Stepwise redesign of a 65-residue minibinder against a DUF4123 domain-containing protein from Stutzerimonas nitrititolerans

Target, a DUF4123 domain-containing protein (possibly one domain of it): MKPASVVRSIDEALRLGRTHSPDLQAYALIDGARYRTLGDRLEREAGLRWQWLLAGTELNDLRQAGPALVRMDQANAFRDWLITRDRKTPLVSWLLSDIDFEALARHLGDQLFVRMPDGRRALFRYYNPLVRRALENVLSGEQRAQLMAPIPYWLNWQPLEDRYLVIDAEGWRDA
Starting binder, the first parent sequence: MLDPLKLENSPDYKVIPFKDDDGNRLYALINKKTKEVIILTDVEDLKKDPDDLYGLSRVDVELEE

Folding the sequences together gives this model.
């Protein structure tokens, strides 16, 4: 990582990431609970590829309050607006990955439920940016590797630092 | 298809179950060094009261003093 490079834009992150992995594409993972009208907005965007990750699961009825995955490799008015909203109140994880949309959606969907010590399952809210940052101090190396496997770079806006936190397979400290 | 991650008590963090005012089962994941707390909710309780997910998103992470 260049010491002079502070990542303040998704396009810059994508360009830098592509020097090592040329096929990287950008995705937005959006916490729908922090954006009540997200579904209405997504349905208005012609040609946008997106999916509720809780759709078809046992929490299907809650899908609009859960994570949405959106392909964001092209600039558009929704992407610009989402970036602005995310900077004020973080709700988006920007994911750089070289696998296709369906494979990434499946991978993330498979990670939505965690087993607790009492044998019950909880909703694993990794798609919330504050939770995701805190998980860096909870997950083992193996658990982090499982979550991050198809995701070379995971970006969350840090309002107080005016930049993106960049998380890779080794953690945010090493990026 | 993947087995869910398992969150167990460890040298690095504790998993403490508790209930909210409505009786929903919650879990506090507490990092032992930083004292950061993550709150997660039992899946079966979310099925019973869908509005809880909107409320829980406002209590995302707290730092324990």
């Amino acid at each position: 990582m260049k010491p002079a490079s502070v990542v303040r834009s998704i396009d810059e992150a994508l360009r830098l990431g592509r020097t090592h992995s040329p096929d990287l594409q950008a995705y937005a993972l959006i916490d729908g609970a922090r954006y009540r009208t997200l579904g209405d907005r997504l349905e208005r965007e012609a040609g946008l590829r997106w999916q509720w990750l809780l759709a078809g699961t046992e929490l299907n009825d809650l899908r609009q309050a859960g994570p949405a995955l959106v392909r964001m490799d092209q600039a558009n008015a929704f992407r610009d607006w989402l970036i602005t909203r995310d900077r004020k109140t973080p709700l988006v994880s920007w994911l750089l990955s070289d696998i296709d949309f369906e494979a990434l959606a499946r991978h993330l969907g498979d990670q939505l439920f965690v087993r607790m010590p009492d044998g019950r399952r909880a909703l694993f809210r990794y798609y919330n940016p504050l939770v995701r940052r805190a998980l860096e101090n909870v997950l083992s190396g193996e658990q982090r590797a499982q979550l991050m496997a198809p995701i070379p770079y995971w970006l969350n806006w840090q309002p107080l630092e005016d930049r993106y936190l960049v998380i890779d397979a080794e953690g945010w400290r090493d990026a | 298809m993947l087995d869910p991650l398992k969150l167990e008590n460890s040298p690095d963090y504790k998993v403490i179950p508790f209930k909210d005012d409505d009786g929903n089962r919650l879990y506090a994941l507490i990092n032992k060094k930083t004292k950061e707390v993550i709150i997660l909710t039992d899946v079966e309780d979310l099925k019973k009261d869908p509005d809880d997910l909107y409320g829980l998103s406002r209590v995302d992470v707290e730092l324990e003093e």

All structures and binding outcomes reported below were computed; none was measured in the laboratory.

1. The first round made a single edit, T34S, in the loop between the binder's second and third strands. Thr34 had no lasting contact with the target in the parent sequence. Predicted binding was unchanged, and the parent sequence was kept. Ser34 made no lasting contact either. The edit removes one methyl group from a side chain that the target does not appear to feel, which probably explains the small effect.

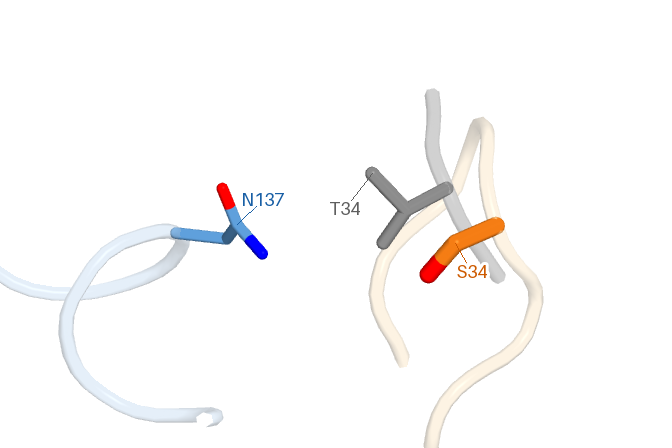
Close-up of T34S, with the old side chain in gray, the new one in orange and the target's Asn137 in blue. Here and below, any dashes link polar atoms that lie close in one sampled model; the description keeps to bonds found in a majority of the models.

2. The second round combined L5D, in the N-terminal loop, with L53Q, in the second helix. Leu5 lay against the target's Phe124, Gln143 and Gln146, while its backbone paired with that of Arg115. Leu53 sat among the target's Leu62, Ala65 and Leu123. Predicted affinity was far lower, and neither edit was kept. The model no longer gave a trustworthy placement of the binder, so there were no new contacts to read. Both edits put a polar or charged group where a greasy one had been, a likely cause, but the round cannot say which of the two did more harm.

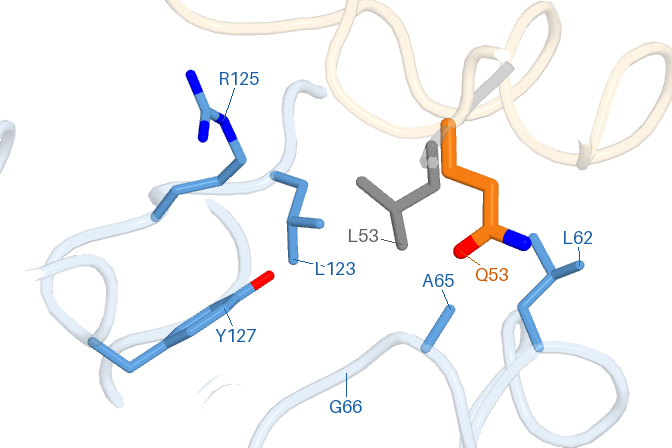
Close-up of L53Q, with the target's Leu62, Ala65, Gly66, Leu123, Arg125 and Tyr127.

3. The third round tested M1I at the start of the chain. The backbone of Met1 hydrogen-bonded to the target's Asp110. Predicted binding was reduced, and the parent sequence stayed in place. Ile1 had no lasting contact with the target, and the binder's Asp60, far along the chain, no longer rested against Leu130. Because the lost hydrogen bond came from the backbone, the new side chain probably acted indirectly, by letting the end of the chain shift.

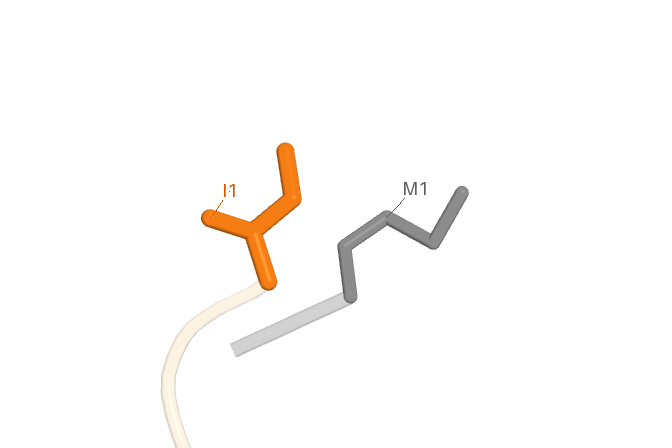
Close-up of M1I, with the old binder laid onto the new pose; no target residue is close enough to be drawn.

4. The next edit was T41V, in the third strand. The backbone of Thr41 paired with that of the target's Leu123, and its side chain had no listed contact. The modelled interface deteriorated, so Thr41 was retained. Val41 kept the same backbone pairing, and the neighboring Leu40 even gained contact with Phe124. The contacts therefore do not explain the loss. Valine lacks threonine's hydroxyl, which may matter within the binder itself, but that is only a possibility.

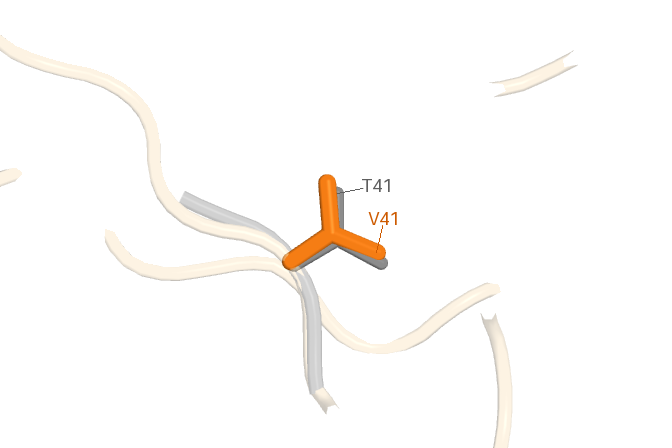
Close-up of T41V; no target residue is close enough to be drawn.

5. The fifth round shortened a side chain in the same strand with I38A. Ile38 filled a greasy patch formed by the target's Val131, Ala134 and Leu135. Predicted affinity was lower, and the edit was dropped. Ala38 still touched Val131 but had lost Ala134 and Leu135. Elsewhere the binder's Arg25 gained a salt bridge with Asp118, and Ser57 came to rest against Ala33. These gains did not make up the difference, probably because alanine is too small to cover the patch.

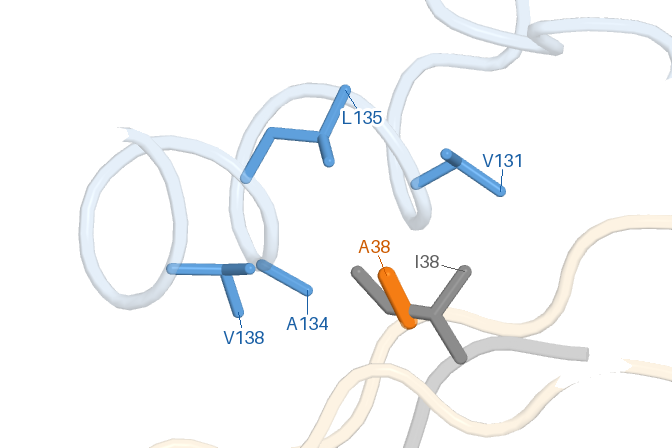
Close-up of I38A, with the target's Val131, Ala134, Leu135 and Val138.

6. Two edits were made together in the sixth round: L5F in the N-terminal loop and Y13V in the first strand. Leu5 had the contacts described in round 2, with Phe124, Gln143, Gln146 and the backbone of Arg115. Tyr13 leaned on the target's Val138. Predicted binding came out about the same, so the parent sequence was not replaced. Phe5 kept all the old contacts and added Val114, Leu139 and Leu147, while Val13 still met Val138. The larger ring reached more of the surface without a predicted net gain. Whether the smaller residue at position 13 offset some benefit cannot be told from this pair.

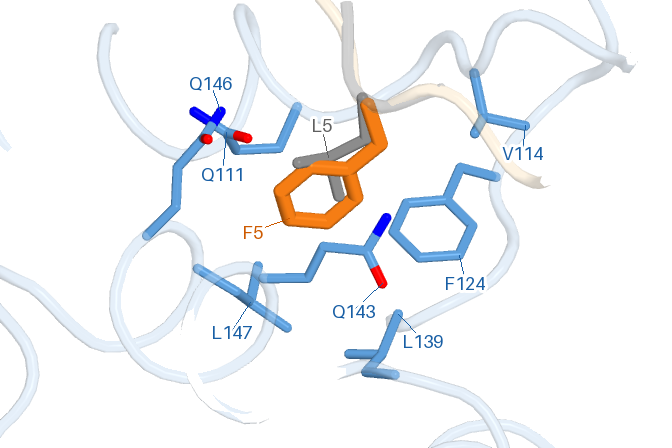
Close-up of L5F, with the target's Gln111, Val114, Phe124, Leu139, Gln143, Gln146 and Leu147.

7. The seventh round paired N9R, in the N-terminal loop, with T41M, in the third strand. Asn9 only grazed the target's Pro117, and Thr41 offered its backbone to Leu123. Predicted binding was reduced, and both edits were set aside. Arg9 found no lasting contact. Met41 preserved the backbone pairing, as Val41 had. Leu46 of the binder gained contact with Leu62, while Asp60 lost Leu130. Methionine, like valine, has no hydroxyl, which fits the earlier result at position 41, but the share due to N9R is unknown.

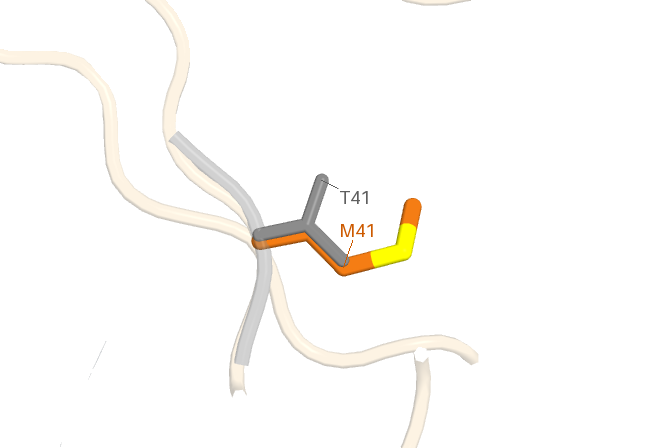
Close-up of T41M; no target residue is close enough to be drawn.

8. In the eighth round, E36R and L40Y were both placed in the third strand. Glu36 hydrogen-bonded to the target's Asn137, and Leu40 covered Ala122. The modelled interface deteriorated severely, and the parent sequence was left as it was. No reliable placement of the binder came out of the model, so the new side chains cannot be assigned contacts. Tyrosine is bulkier than leucine and may not fit against this strand, but E36R also reversed a charge, and the two effects were not separated.

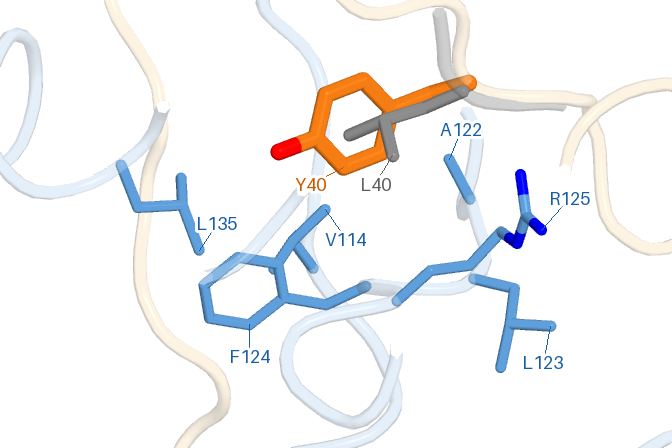
Close-up of L40Y, with the target's Val114, Ala122, Leu123, Phe124, Arg125 and Leu135.

9. The ninth round returned to the N-terminal loop with L5I alone. Leu5 was still the residue touching Phe124, Gln143 and Gln146, with its backbone paired to Arg115. Predicted affinity was higher, and L5I was carried forward into a new parent sequence. Ile5 kept Phe124, Gln143 and the backbone pairing, and it exchanged contact with Gln146 for contact with Val114. Isoleucine is as greasy as leucine but branches closer to the backbone, a shape that may suit this spot better. The change in contacts is small and does not fully account for the gain.

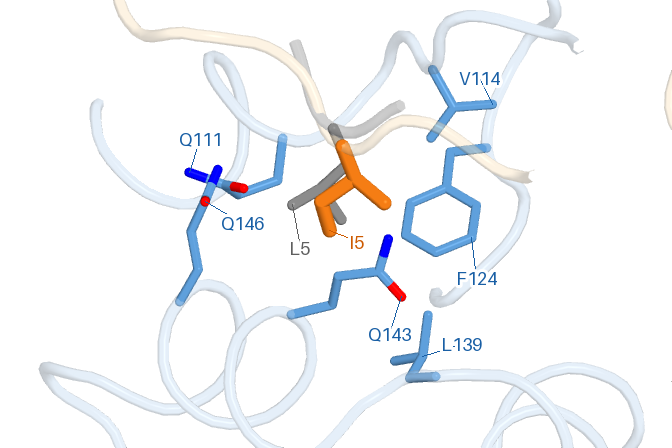
Close-up of L5I, with the target's Gln111, Val114, Phe124, Leu139, Gln143 and Gln146.

10. The tenth round applied D60E, in the second helix, to the parent sequence with Ile5. In the starting binder Asp60 had formed salt bridges with the target's Arg34 and Arg125, but in the model of the new parent it had no lasting contact. Predicted binding was unchanged, and Asp60 stayed. Glu60 had no lasting contact either. Since the edit keeps the negative charge and only lengthens the side chain, a small effect is reasonable.

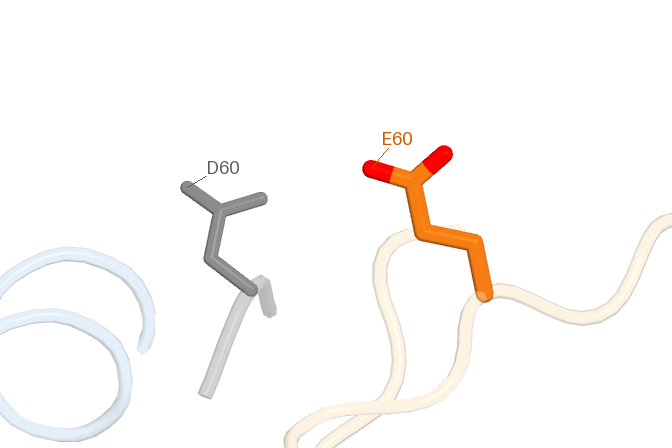
Close-up of D60E, with the old binder laid onto the new pose; no target residue is close enough to be drawn.

11. The eleventh round joined L29E, in the second strand, to Y54R, in the second helix. Leu29 only skimmed Met116 and Val138 of the target, whereas Tyr54 rested against Ala33, Arg36 and Ala65. Predicted affinity was far lower, and neither edit was adopted. Glu29 sat against Val138. Arg54 hydrogen-bonded to the backbone of Gly32 and kept Arg36 and Ala65, but it lost Ala33 and brought a positive charge close to that of Arg36. Elsewhere, Ile38 lost Val131, Leu40 lost Arg125 and Lys47 lost Leu59, despite some new contacts at Ile5, Tyr13 and Glu36. Repulsion between the two arginines is a likely contributor, though L29E may share the blame.

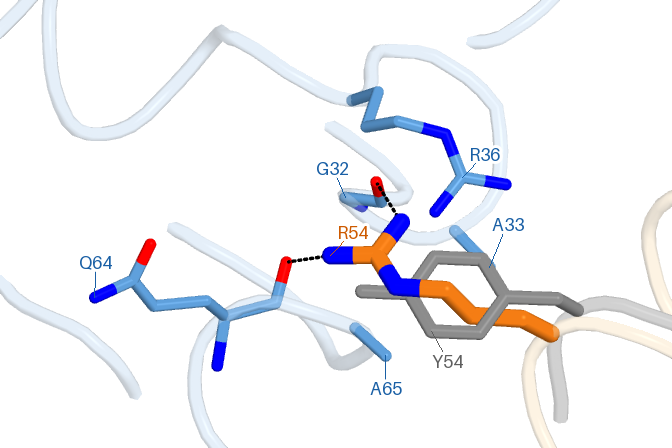
Close-up of Y54R, with the target's Gly32, Ala33, Arg36, Gln64 and Ala65.

12. The edits in the twelfth round were L7E, in the N-terminal loop, and Y27N, in the second strand. Leu7 covered the target's Val114 and Met116 and paired its backbone with Arg115. Tyr27 lay over Met116, Asp118 and Ala122 and also hydrogen-bonded to Asp118. The modelled interface was much worse, and the parent sequence was retained. The binder could not be placed reliably, so no new contacts can be described. The pair replaced a greasy side chain with a charged one and a broad aromatic ring with a small polar group, and either change could plausibly have weakened the contact with Met116.

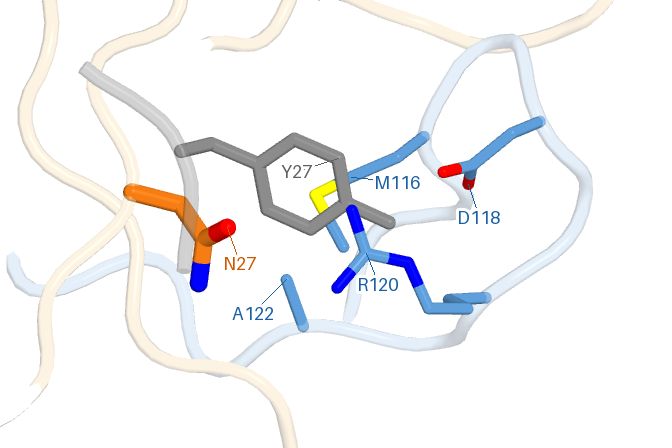
Close-up of Y27N, with the target's Met116, Asp118, Arg120 and Ala122.

13. The thirteenth round made the edit L63M near the end of the second helix. Leu63 had no lasting contact with the target in the parent's model. Predicted binding stayed level, and Leu63 was kept. Met63 touched Thr37, Arg25 gained a salt bridge with Asp118, and Ser57 settled against Ala33. These additions brought no predicted benefit, and the contacts do not show why. Leucine and methionine are both greasy and similar in size, so the swap itself is mild.

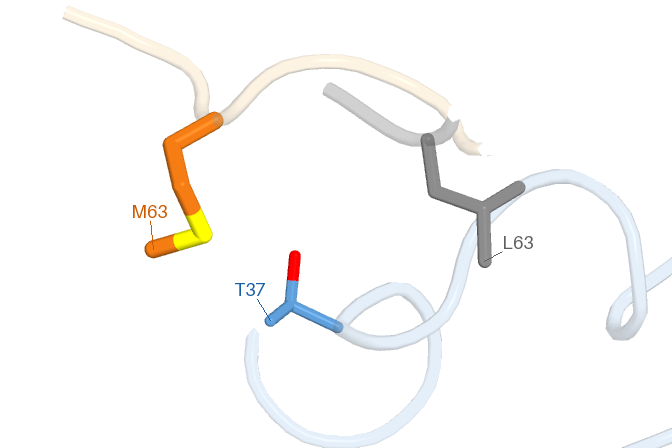
Close-up of L63M, with the old binder laid onto the new pose and the target's Thr37.

14. The fourteenth round tested E62R, also in the second helix. Glu62 had no lasting contact with the target. Predicted affinity was essentially the same, and the edit was not taken up. Arg62 was equally free of the target. Even a full reversal of charge made little difference here, which suggests that this side chain points away from the interface.

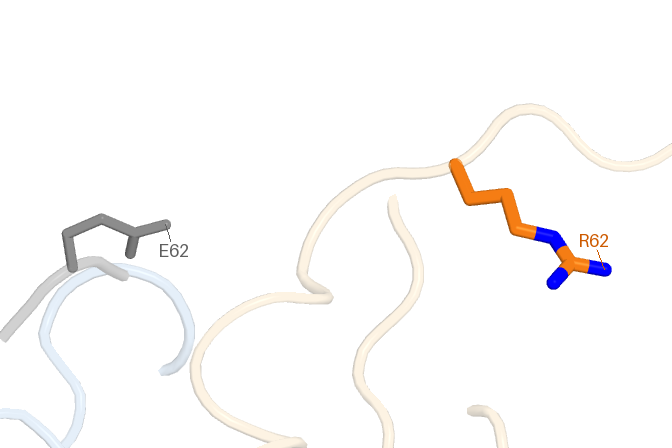
Close-up of E62R, with the old binder laid onto the new pose; no target residue is close enough to be drawn.

15. The fifteenth round combined D42E, in the loop before the first helix, with E62V, in the second helix. Asp42 formed a salt bridge with the target's Arg120, and Glu62 was away from the target. Predicted binding did not change, and the parent sequence remained in use. Glu42 still lay against Arg120, but the salt bridge was no longer present. Val62 had no lasting contact, and the binder's Leu56 lost its contact with Arg125. Both acids carry the same charge, so staying close to Arg120 may have been enough, although an offsetting effect from E62V cannot be excluded.

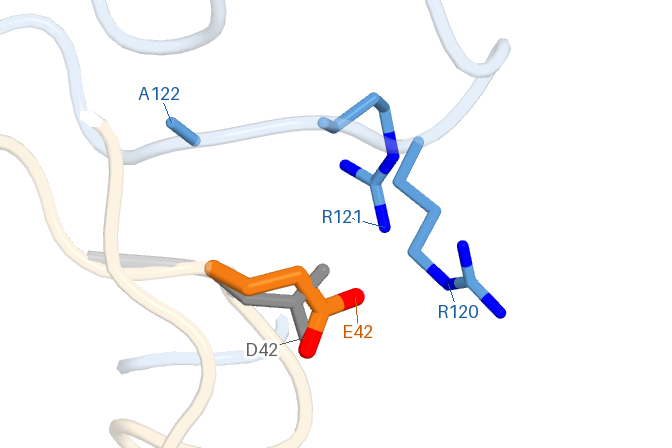
Close-up of D42E, with the target's Arg120, Arg121 and Ala122.

16. Next came V59F, another edit in the second helix. Val59 touched the target's Leu130. Predicted affinity was about the same, and valine was kept. Phe59 had no lasting contact with the target, even though it is larger and also greasy. The single contact between Val59 and Leu130 therefore probably contributed little.

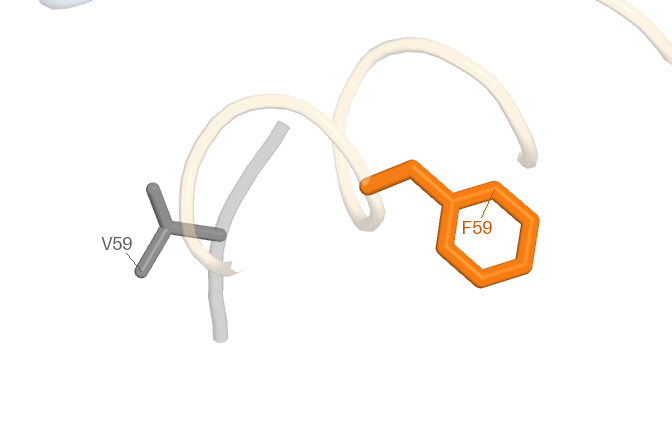
Close-up of V59F, with the old binder laid onto the new pose; no target residue is close enough to be drawn.

17. The seventeenth round made E36K, in the third strand, and V61E, in the second helix. In the current model Glu36 rested against the target's Ala134, and Val61 only brushed Arg34. Predicted binding was improved, and both edits were carried forward together with L5I. Lys36 had no lasting contact. Glu61 made light contact with Arg34 and Leu130, and Asp60 gained a hydrogen bond and close contact with Asn128. There were costs as well: Ile5 lost Phe124, Asn31 lost its hydrogen bond to the backbone of Asn137, Leu40 lost Arg125, and Arg58 came near the like charge of Arg36. A negative charge near Arg34 is a plausible source of the gain, but the two edits were never tested apart.

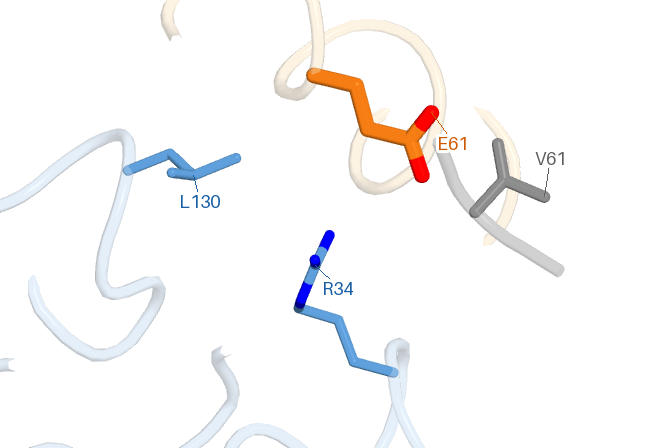
Close-up of V61E, with the old binder laid onto the new pose and the target's Arg34 and Leu130.

18. The eighteenth round applied L2F, near the start of the chain, to this newer parent sequence. Leu2 only grazed the target's Gln111 and Gln146. Predicted binding was unchanged, and Leu2 was kept. Phe2 made firmer contact, touching His107, Gln146 and Ala149. As with Phe5, a larger aromatic side chain met more of the target without a predicted gain, and the contacts give no clear reason.

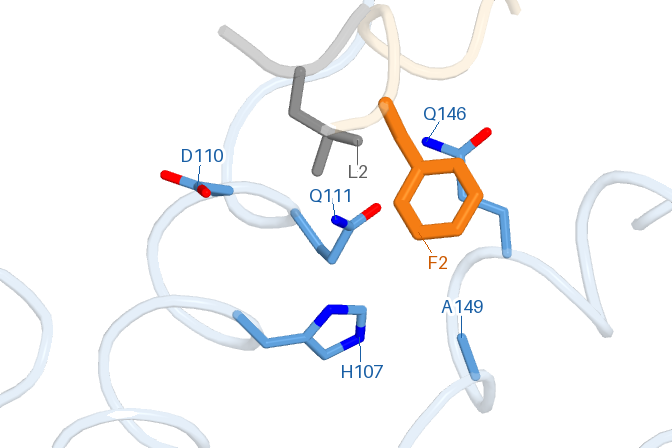
Close-up of L2F, with the target's His107, Asp110, Gln111, Gln146 and Ala149.

19. The nineteenth round made the edit L56N in the second helix. Leu56 lay against the target's Arg125. Predicted affinity was lower, and the parent sequence was kept. Asn56 only grazed Arg125. Ser57 lost its side-chain hydrogen bond to Arg34, and Asp60 lost both its hydrogen bond and its close contact with Asn128, while Ile5 regained Phe124. Asparagine is smaller and more polar than leucine, so it probably covers Arg125 less well.

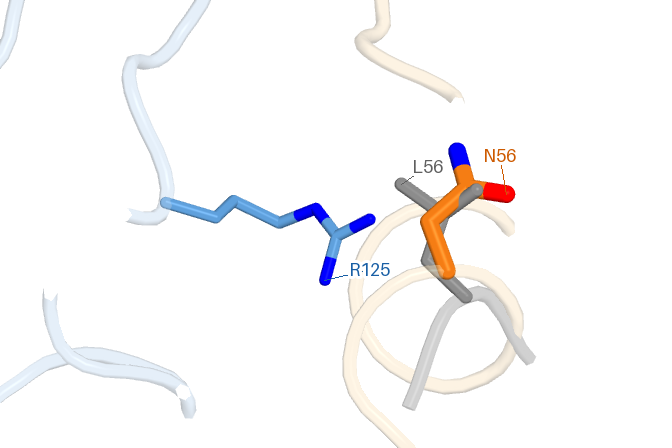
Close-up of L56N, with the target's Arg125.

The best design overall was the one reached in round 17, which carries L5I, E36K and V61E and has better predicted binding than the starting binder.

Final binder: MLDPIKLENSPDYKVIPFKDDDGNRLYALINKKTKKVIILTDVEDLKKDPDDLYGLSRVDEELEE

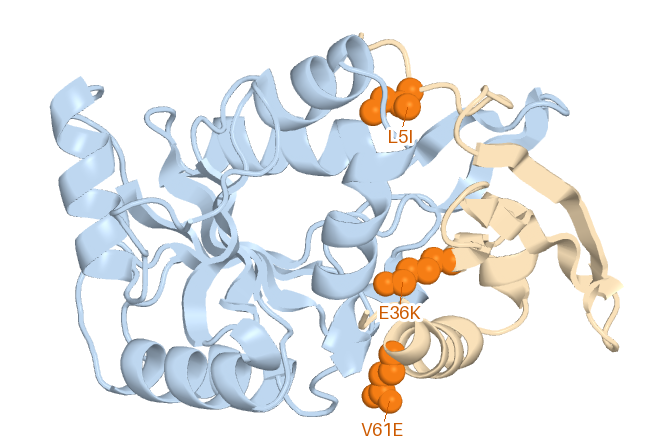
The whole final complex, with the target in pale blue, the binder in pale orange and the side chains that differ from the start as orange spheres.

What the predictions favor for this target is a largely greasy contact surface, held in register by backbone pairing and edged with acidic groups. In the N-terminal loop, positions 5 and 7 face Val114, Met116 and the Gln143 and Gln146 region, and both pair their backbones with Arg115. Position 5 favors a medium-sized greasy residue: isoleucine was better than leucine, while phenylalanine, tested alongside Y13V, brought no gain. In the third strand, Ile38 fills the patch of Val131, Ala134 and Leu135, and alanine is too small there. Thr41 is best left alone, since valine was worse, and so was methionine in a paired round. On the second helix, Leu56 should stay greasy to cover Arg125.

The target's arginines favor acidic partners. In the final model Asp42 pairs with Arg120 and Asp60 with Arg125, though exchanging aspartate for glutamate at either position made no clear difference. Glutamate at position 61, near Arg34, came with an improvement it shares with E36K.

The predictions advise against charged or polar replacements at Leu5, Leu7 and Leu53, against losing the aromatic rings of Tyr27 and Tyr54, and against adding positive charge beside Arg36. Each of these warnings comes from paired edits, so the weight of any single position is uncertain. Positions 34 and 62 tolerate change and offer little to gain. Extra contact alone is a poor guide, as the phenylalanines at positions 2 and 5 showed.